Side-chain replacements in a minibinder against a DUF3231 protein

The target was a DUF3231 domain-containing protein from Bacillaceae.

Target sequence: MYSNLVTNVRTALAYTVQAIRYADSALILFLEMSAFPLPPNPIKVQFYQDVVDNLTEAYLAMKALPFDTHFPSDPVFPNAPIVPQSQDNQHLIQLSDNRISLALDKTEDTINYLDQAILLSGKNDRLNGQLFFIKLSLEAARDALVSGLNEPDFDNH

Starting binder sequence: RKYKEFPLVDDVRIGMIIWVDEEGKNAAIAVVLIIGDEPRSPKVESVNRKDKEEVDEALEDIAEKLEKNKEYFGVDVDKEELLEKLRENFR

Here is the predicted structure of the unmutated complex.
């Protein structure tokens, strides 16, 4: 069950894709809320976009590694409505928060598998450096997930 | 808020969401790819809509980010074609 370097990277890639799907869905749900007296908090929106951008960068960097292996195909994206006509904003906020929490769990899992790959790369300085760079993107995504969850949904200041 | 949806290429469509503040000056723009009726990869920018250069840079940034990720989507996103359509629909 425990895997070599390539298997850890492939697992990290798969979890990165899941994290992207959860974060995309969360941001879409958050953006679909009807206009209130105030727009959605732009700082929170920016954190959630930073999540997706950093996870996608990590994905592309993992795909660029010099492995002669198959990477997993994209998972099916959850079907979330862009403009839900029957859902209230409180439900959309809760669903979005749940999706971000799932993205955070998957991002942390990804980092753990990447750490194992880094350990296994020990003597290969170029590969080790590439894996560390990928880890930096994942850590930025993790930090943005936490920061976004801590931001209020609407700008009250 | 305003929602516009338009075709990009093949089965791929673009959803564009625009929020404007009470003064009509500041806007947030979200752009999503719609692939097989599934919205994916929202990209968001905040702009002063009165500053045409800032708006153009924001739309170009969105188009560039979406083109950069085309291998992840498996969709042939062309930056210049997307940017032209974003410009047309932001008006």
């Amino acid at each position: 069950m425990y895997s070599n370097l390539v298997t850890n990277v492939r697992t990290a890639l798969a979890y990165t894709v899941q994290a992207i799907r959860y974060a995309d869905s969360a941001l879409i749900l958050f953006l679909e809320m009807s206009a209130f007296p105030l727009p959605p908090n732009p700082i929170k929106v920016q954190f959630y976009q930073d999540v997706v951008d950093n996870l996608t960068e990590a994905y592309l960097a993992m795909k660029a590694l010099p492995f002669d292996t198959h990477f997993p195909s994209d998972p099916v994206f959850p079907n979330a409505p862009i403009v839900p006509q029957s859902q209230d904003n409180q439900h959309l906020i809760q669903l979005s928060d749940n999706r971000i929490s799932l993205a955070l769990d998957k991002t942390e899992d990804t980092i753990n598998y990447l750490d194992q790959a880094i350990l296994l790369s020990g003597k290969n300085d170029r590969l080790n450096g590439q894996l560390f760079f990928i880890k930096l993107s994942l850590e930025a995504a993790r930090d943005a997930l936490v920061s976004g969850l801590n931001e209020p949904d609407f700008d009250n200041h | 808020r305003k929602y516009k949806e338009f075709p990009l290429v093949d089965d791929v469509r673009i959803g564009m969401i625009i929020w404007v503040d009470e003064e009509g000056k500041n806007a947030a723009i979200a752009v999503v790819l719609i692939i097989g009726d599934e919205p994916r990869s929202p990209k968001v920018e905040s702009v002063n809509r009165k500053d045409k250069e800032e708006v153009d840079e924001a739309l170009e940034d969105i188009a560039e980010k979406l083109e950069k990720n085309k291998e992840y989507f498996g969709v042939d996103v062309d930056k210049e074609e997307l940017l032209e359509k974003l410009r047309e629909n932001f008006r």

All structures and binding outcomes here were computed, and none was measured.

1. The first replacement was Asn69→Gln in the binder's first helix, where Asn69 rested against target Thr56. It was predicted to stabilize the complex and became the baseline. Gln69 kept that contact and hydrogen-bonded to target Asp53, while binder Trp19 and Tyr72 gained packing on target Pro39 and Thr56, respectively. The benefit may have come from a better overall fit as much as from the new bond.

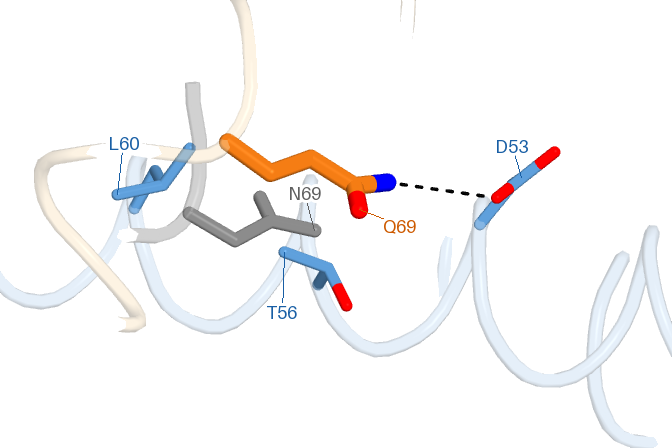
Asn69→Gln, with the old side chain in gray, the new one in orange, and target Asp53, Thr56 and Leu60 in blue. Dashes in these pictures mark polar contacts in a single prediction; some don't hold up in repeat predictions, and the text doesn't count them.

2. Tyr72→Arg, on the same helix, replaced a ring lying against target Ile20, Thr56 and Tyr59. The modelled interaction got much weaker, and Tyr72 stayed. The mutant could not be placed reliably on the target, but this largely nonpolar patch probably accommodated a charge poorly.

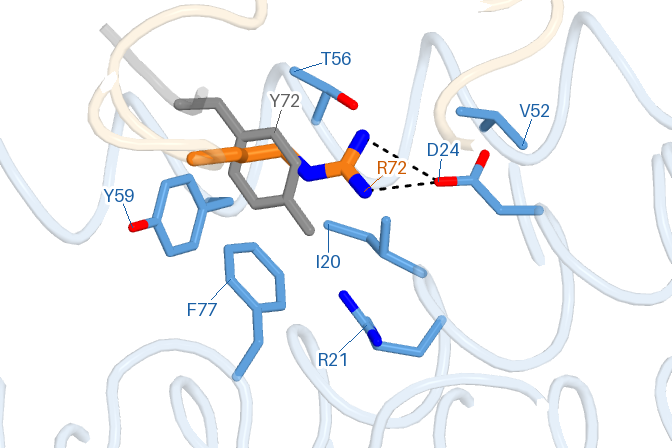
Tyr72→Arg among target residues including Ile20, Thr56 and Tyr59.

3. This mutant combined Ala28→Leu in strand 3, Ser46→Phe in strand 5 and Tyr72→Ile. Ala28 had touched target Pro39, Ser46 had no consistent partner, and Tyr72 lay on target Ile20, Thr56 and Tyr59. The set was expected to help and was carried forward. The binder shifted, with Phe46 against target Pro42 and Val45, Ile72 against target Ile20 and Tyr59, and Leu28 making only glancing contact. Binder Lys68 gained a salt bridge to target Glu57, while binder Glu38 and Lys43 lost theirs. Added nonpolar packing may explain the gain, but no single replacement could be credited.

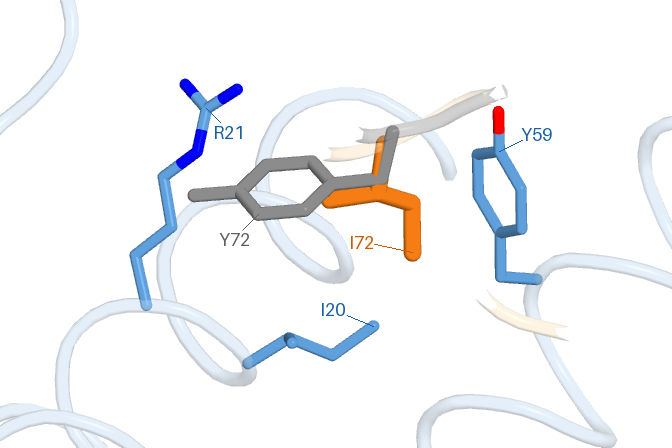
Tyr72→Ile near target Ile20, Arg21 and Tyr59, with the old binder superimposed on the new pose.

4. Lys68→Gly removed the helix side chain that paired with target Glu57 and leaned on target Leu60. It was predicted to destabilize the complex and was dropped. Gly68 only grazed target Thr56 and Leu60. Lost packing and glycine's low helix propensity were both plausible causes.

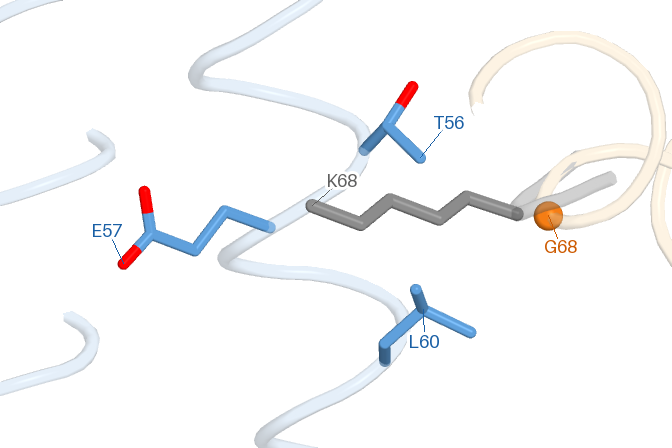
Lys68→Gly beside target Thr56, Glu57 and Leu60.

5. Phe46→Leu replaced the strand 5 ring that covered target Pro42 and Val45. The modelled interaction was essentially unchanged, and Phe46 stayed. Leu46 still reached target Pro42, suggesting that a smaller nonpolar group sufficed.

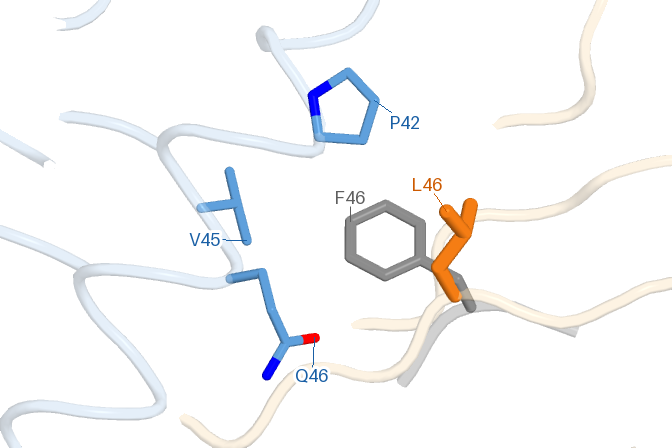
Phe46→Leu with target Pro42, Val45 and Gln46.

6. Glu38→Tyr in strand 4 came with Gln69→Trp and Glu71→Phe in the helix. Gln69 had hydrogen-bonded to target Thr56, while Glu38 only brushed target Asn79, and Glu71 target Tyr59 and Lys63. The combination was expected to hurt badly and was discarded. All three rings found target partners: Tyr38 met Asn79, Trp69 met Ile20 and Val52, and Phe71 met Leu60. However, position 69 let go of target Thr56, and binder Val44 lost packing on target Gln49. The added bulk may have disturbed the fit, though the individual effects could not be separated.

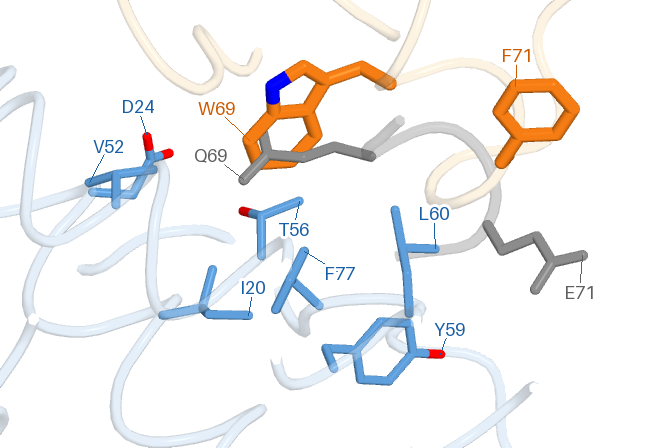
Gln69→Trp and Glu71→Phe among target residues including Ile20, Val52, Thr56 and Leu60.

7. Phe73→Asn exchanged a helix ring lying against target Asp24 for a small amide. The modelled interaction got stronger, making this the baseline. Asn73 hydrogen-bonded to target Arg21. A polar residue probably suited this charged patch better than a ring that shielded a carboxylate from water.

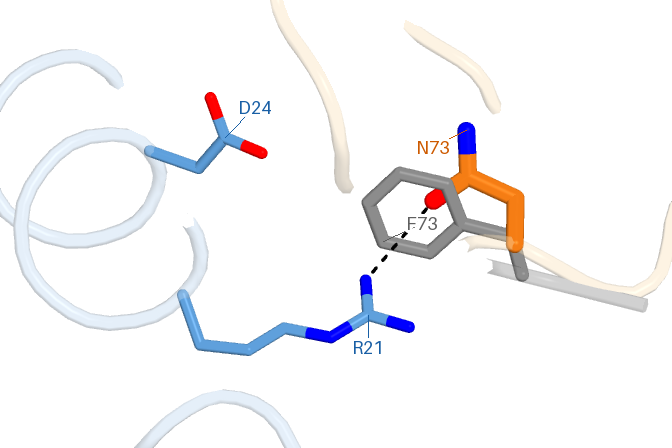
Phe73→Asn next to target Arg21 and Asp24.

8. Ile72→Ala shortened a residue that contacted target Tyr59 and made a backbone hydrogen bond with target Arg21. It was predicted to destabilize the complex greatly, so Ile72 was retained. Ala72 still touched target Tyr59 and also reached target Phe77, but a methyl group presumably filled too little of this hydrophobic site.

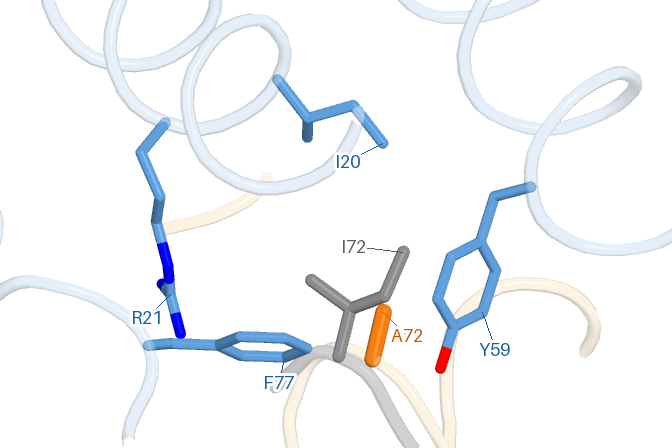
Ile72→Ala with target Ile20, Arg21, Tyr59 and Phe77.

9. Asn73→Glu put an acid in place of the amide bonded to target Arg21. It was expected to make little difference, and the baseline stood. Glu73 lost the bond and sat near the like charge of target Asp24. This tolerance suggested that the earlier gain owed more to removing phenylalanine than to a particular hydrogen bond.

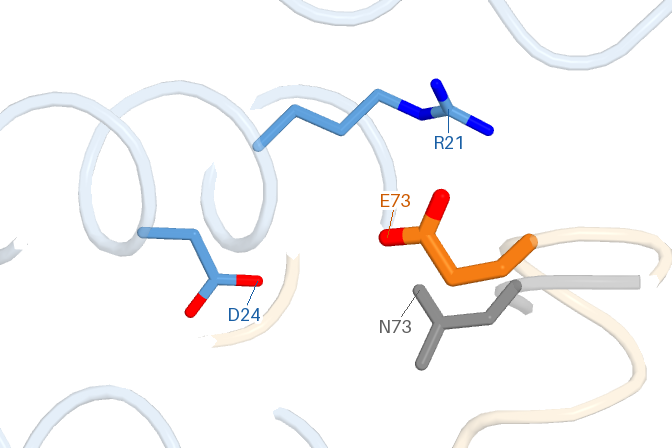
Asn73→Glu beside target Arg21 and Asp24.

10. Lys68→Leu took the charge from the helix position contacting target Glu57 and Leu60. Predicted stability held level, and Lys68 was kept. Leu68 still lay against target Leu60, without a salt bridge. Read alongside the glycine mutant, this implied that packing or helix stability mattered more here than charge.

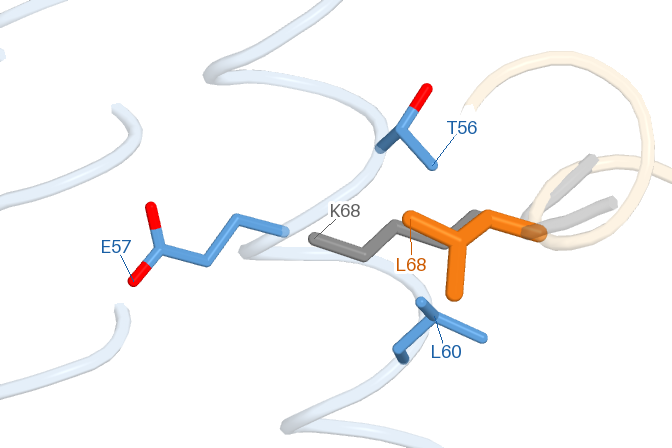
Lys68→Leu near target Thr56, Glu57 and Leu60.

11. Gln69→Val replaced the amide that both touched and hydrogen-bonded to target Thr56. The modelled interaction stayed about the same, leaving the baseline in place. Val69 preserved only the packing, so the hydrogen bond appeared dispensable.

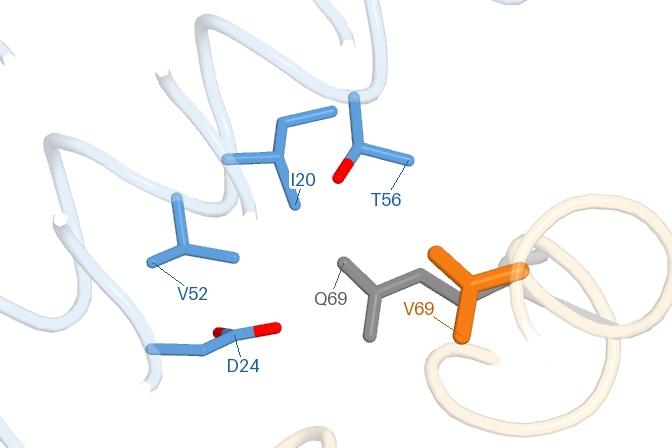
Gln69→Val with target Ile20, Asp24, Val52 and Thr56.

12. Ser41→Arg lengthened a binder loop residue that only skimmed target Arg21 and Asp24. It was expected to hurt and was not adopted. Arg41 made a salt bridge and a backbone hydrogen bond with target Asp24 and also bonded to target Thr56. Meanwhile, binder Lys65 lost packing on target Asp53, binder Lys68 its salt bridge, and binder Gln69 its hydrogen bond. The arginine seemed to win its contacts at the helix's expense.

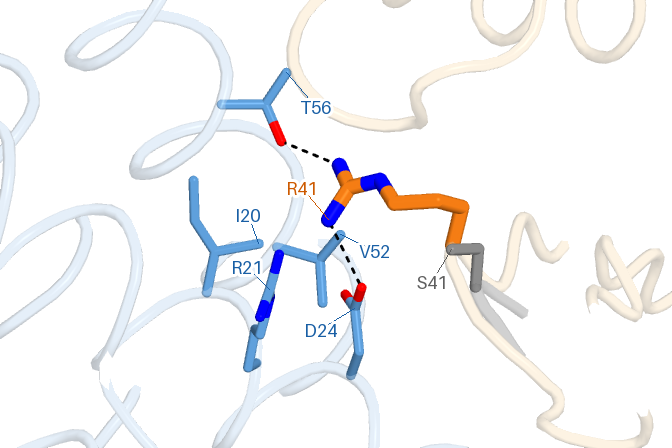
Ser41→Arg among target residues including Arg21, Asp24 and Thr56.

13. Leu28→Lys, Ser41→Ala and Ile72→Glu were tested together. In the baseline, Leu28 sat against target Pro40, Ser41 near target Arg21 and Asp24, and Ile72 against target Tyr59. The modelled interaction got far weaker, and none was kept. No dependable binding geometry emerged. A charge at position 72 was a reasonable suspect, given the arginine mutant there, but the other replacements could have contributed.

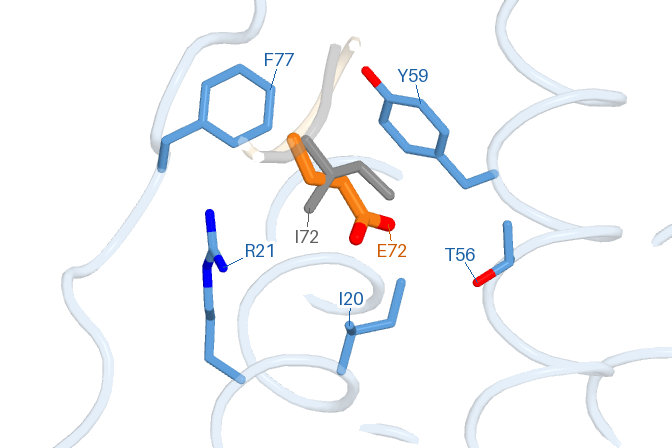
Ile72→Glu superimposed on the baseline pose, near target Ile20, Tyr59 and Phe77.

14. Trp19→Phe in strand 2 accompanied Glu71→Thr and Asn73→Trp in the helix. Trp19 had contacted target Leu31, Ser34 and Pro40 and hydrogen-bonded to that serine's backbone. Glu71 had scarcely reached the target, and Asn73 had bonded to target Arg21. The mutant was predicted to destabilize the complex and was set aside. Phe19 made only marginal contact, Thr71 bonded to target Tyr59, Trp73 covered target Arg21 and Asp24, and binder Val44 lost touch with target Leu31. Returning a ring to the charged patch may have been costly, but that change was not isolated.

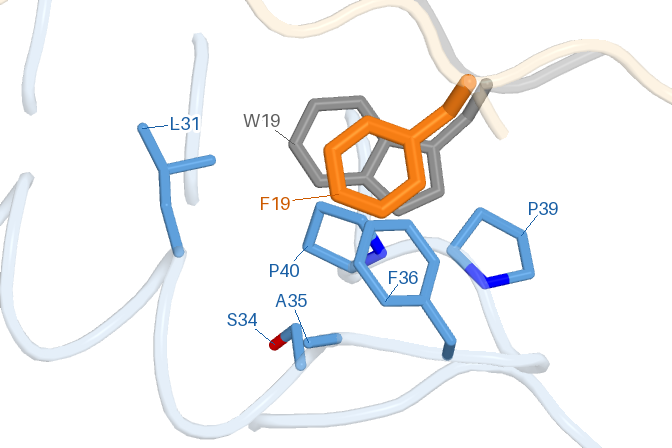
Trp19→Phe among target residues including Leu31, Ser34, Ala35 and Pro40.

15. Gln69→Leu again replaced the amide bonded to target Thr56. It was expected to hurt, so Gln69 remained. Leu69 still touched that threonine, but binder Val44 and Lys65 lost packing and binder Lys68 lost its salt bridge. Since valine was tolerated, leucine's shape was a likelier cause than its lack of polarity.

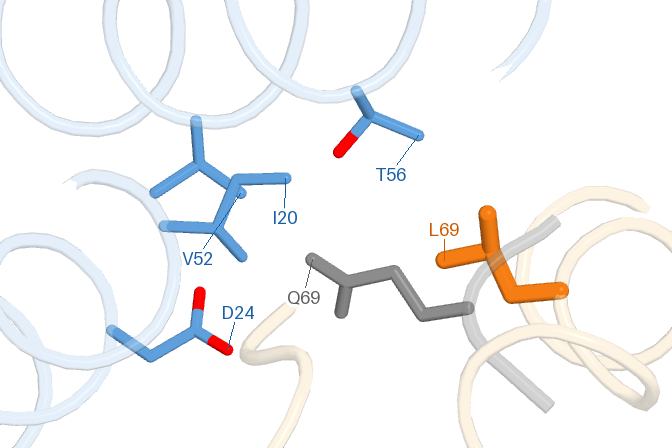
Gln69→Leu near target Ile20, Asp24, Val52 and Thr56.

16. Trp19→Phe, made alone, removed the indole contacting target Leu31, Ser34 and Pro40. Predicted stability was about unchanged, and Trp19 stayed. Phe19 kept only the packing on target Ser34, which apparently sufficed. The loss in mutant 14 therefore probably came from its helix replacements or from the combination.

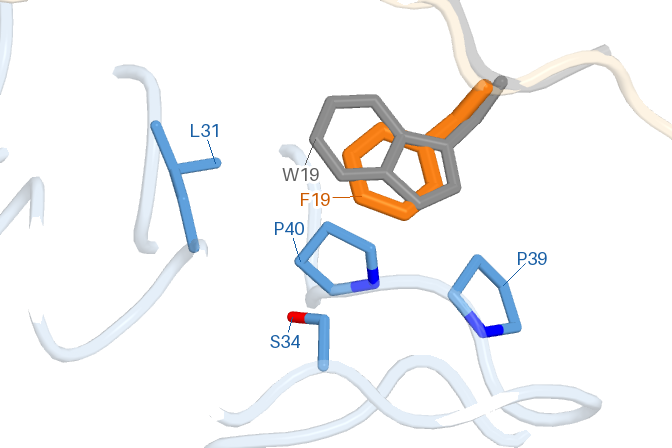
Trp19→Phe with target Leu31, Ser34, Pro39 and Pro40.

The best design overall was mutant 7, carrying Ala28→Leu, Ser46→Phe, Asn69→Gln, Tyr72→Ile and Phe73→Asn. Its modelled interaction was far stronger than the starting binder's, and its interface was predicted with confidence.

Final binder sequence: RKYKEFPLVDDVRIGMIIWVDEEGKNALIAVVLIIGDEPRSPKVEFVNRKDKEEVDEALEDIAEKLEKQKEINGVDVDKEELLEKLRENFR

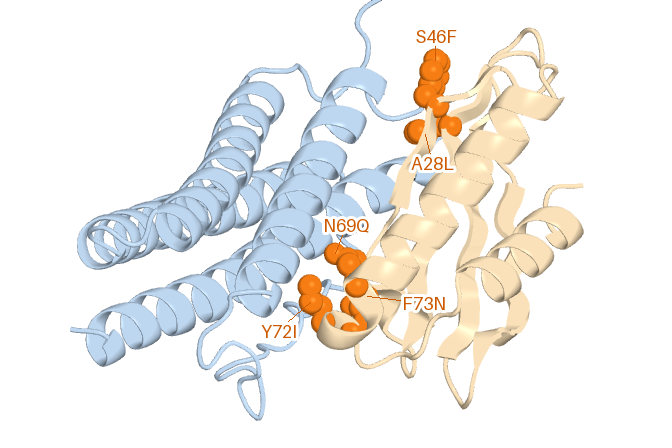
The whole final complex, with the target in pale blue, the binder in pale orange and side chains that differ from the start as orange spheres.

For this target, the predictions most clearly favored a substantial hydrophobic side chain, such as isoleucine, at binder position 72 against target Tyr59. Nearby on the helix, they favored a polar residue at 73 facing target Arg21 and Asp24, glutamine or valine at 69 against target Thr56, and lysine or leucine at 68 reaching target Leu60. On the strands, they accepted tryptophan or phenylalanine at 19 and phenylalanine or leucine at 46. Binder Ala30, Val32, Pro39, Pro42 and Val44 covered target Leu27, Ile28 and Leu31, and binder Lys65 paired with target Asp53, although these positions were never varied.

The predictions disfavored alanine or a charge at binder position 72, glycine at 68, leucine at 69, phenylalanine at 73, arginine at 41, and aromatic rings added together at 38, 69 and 71. Overall, they favored keeping the helix snugly packed over adding individual hydrogen bonds or salt bridges.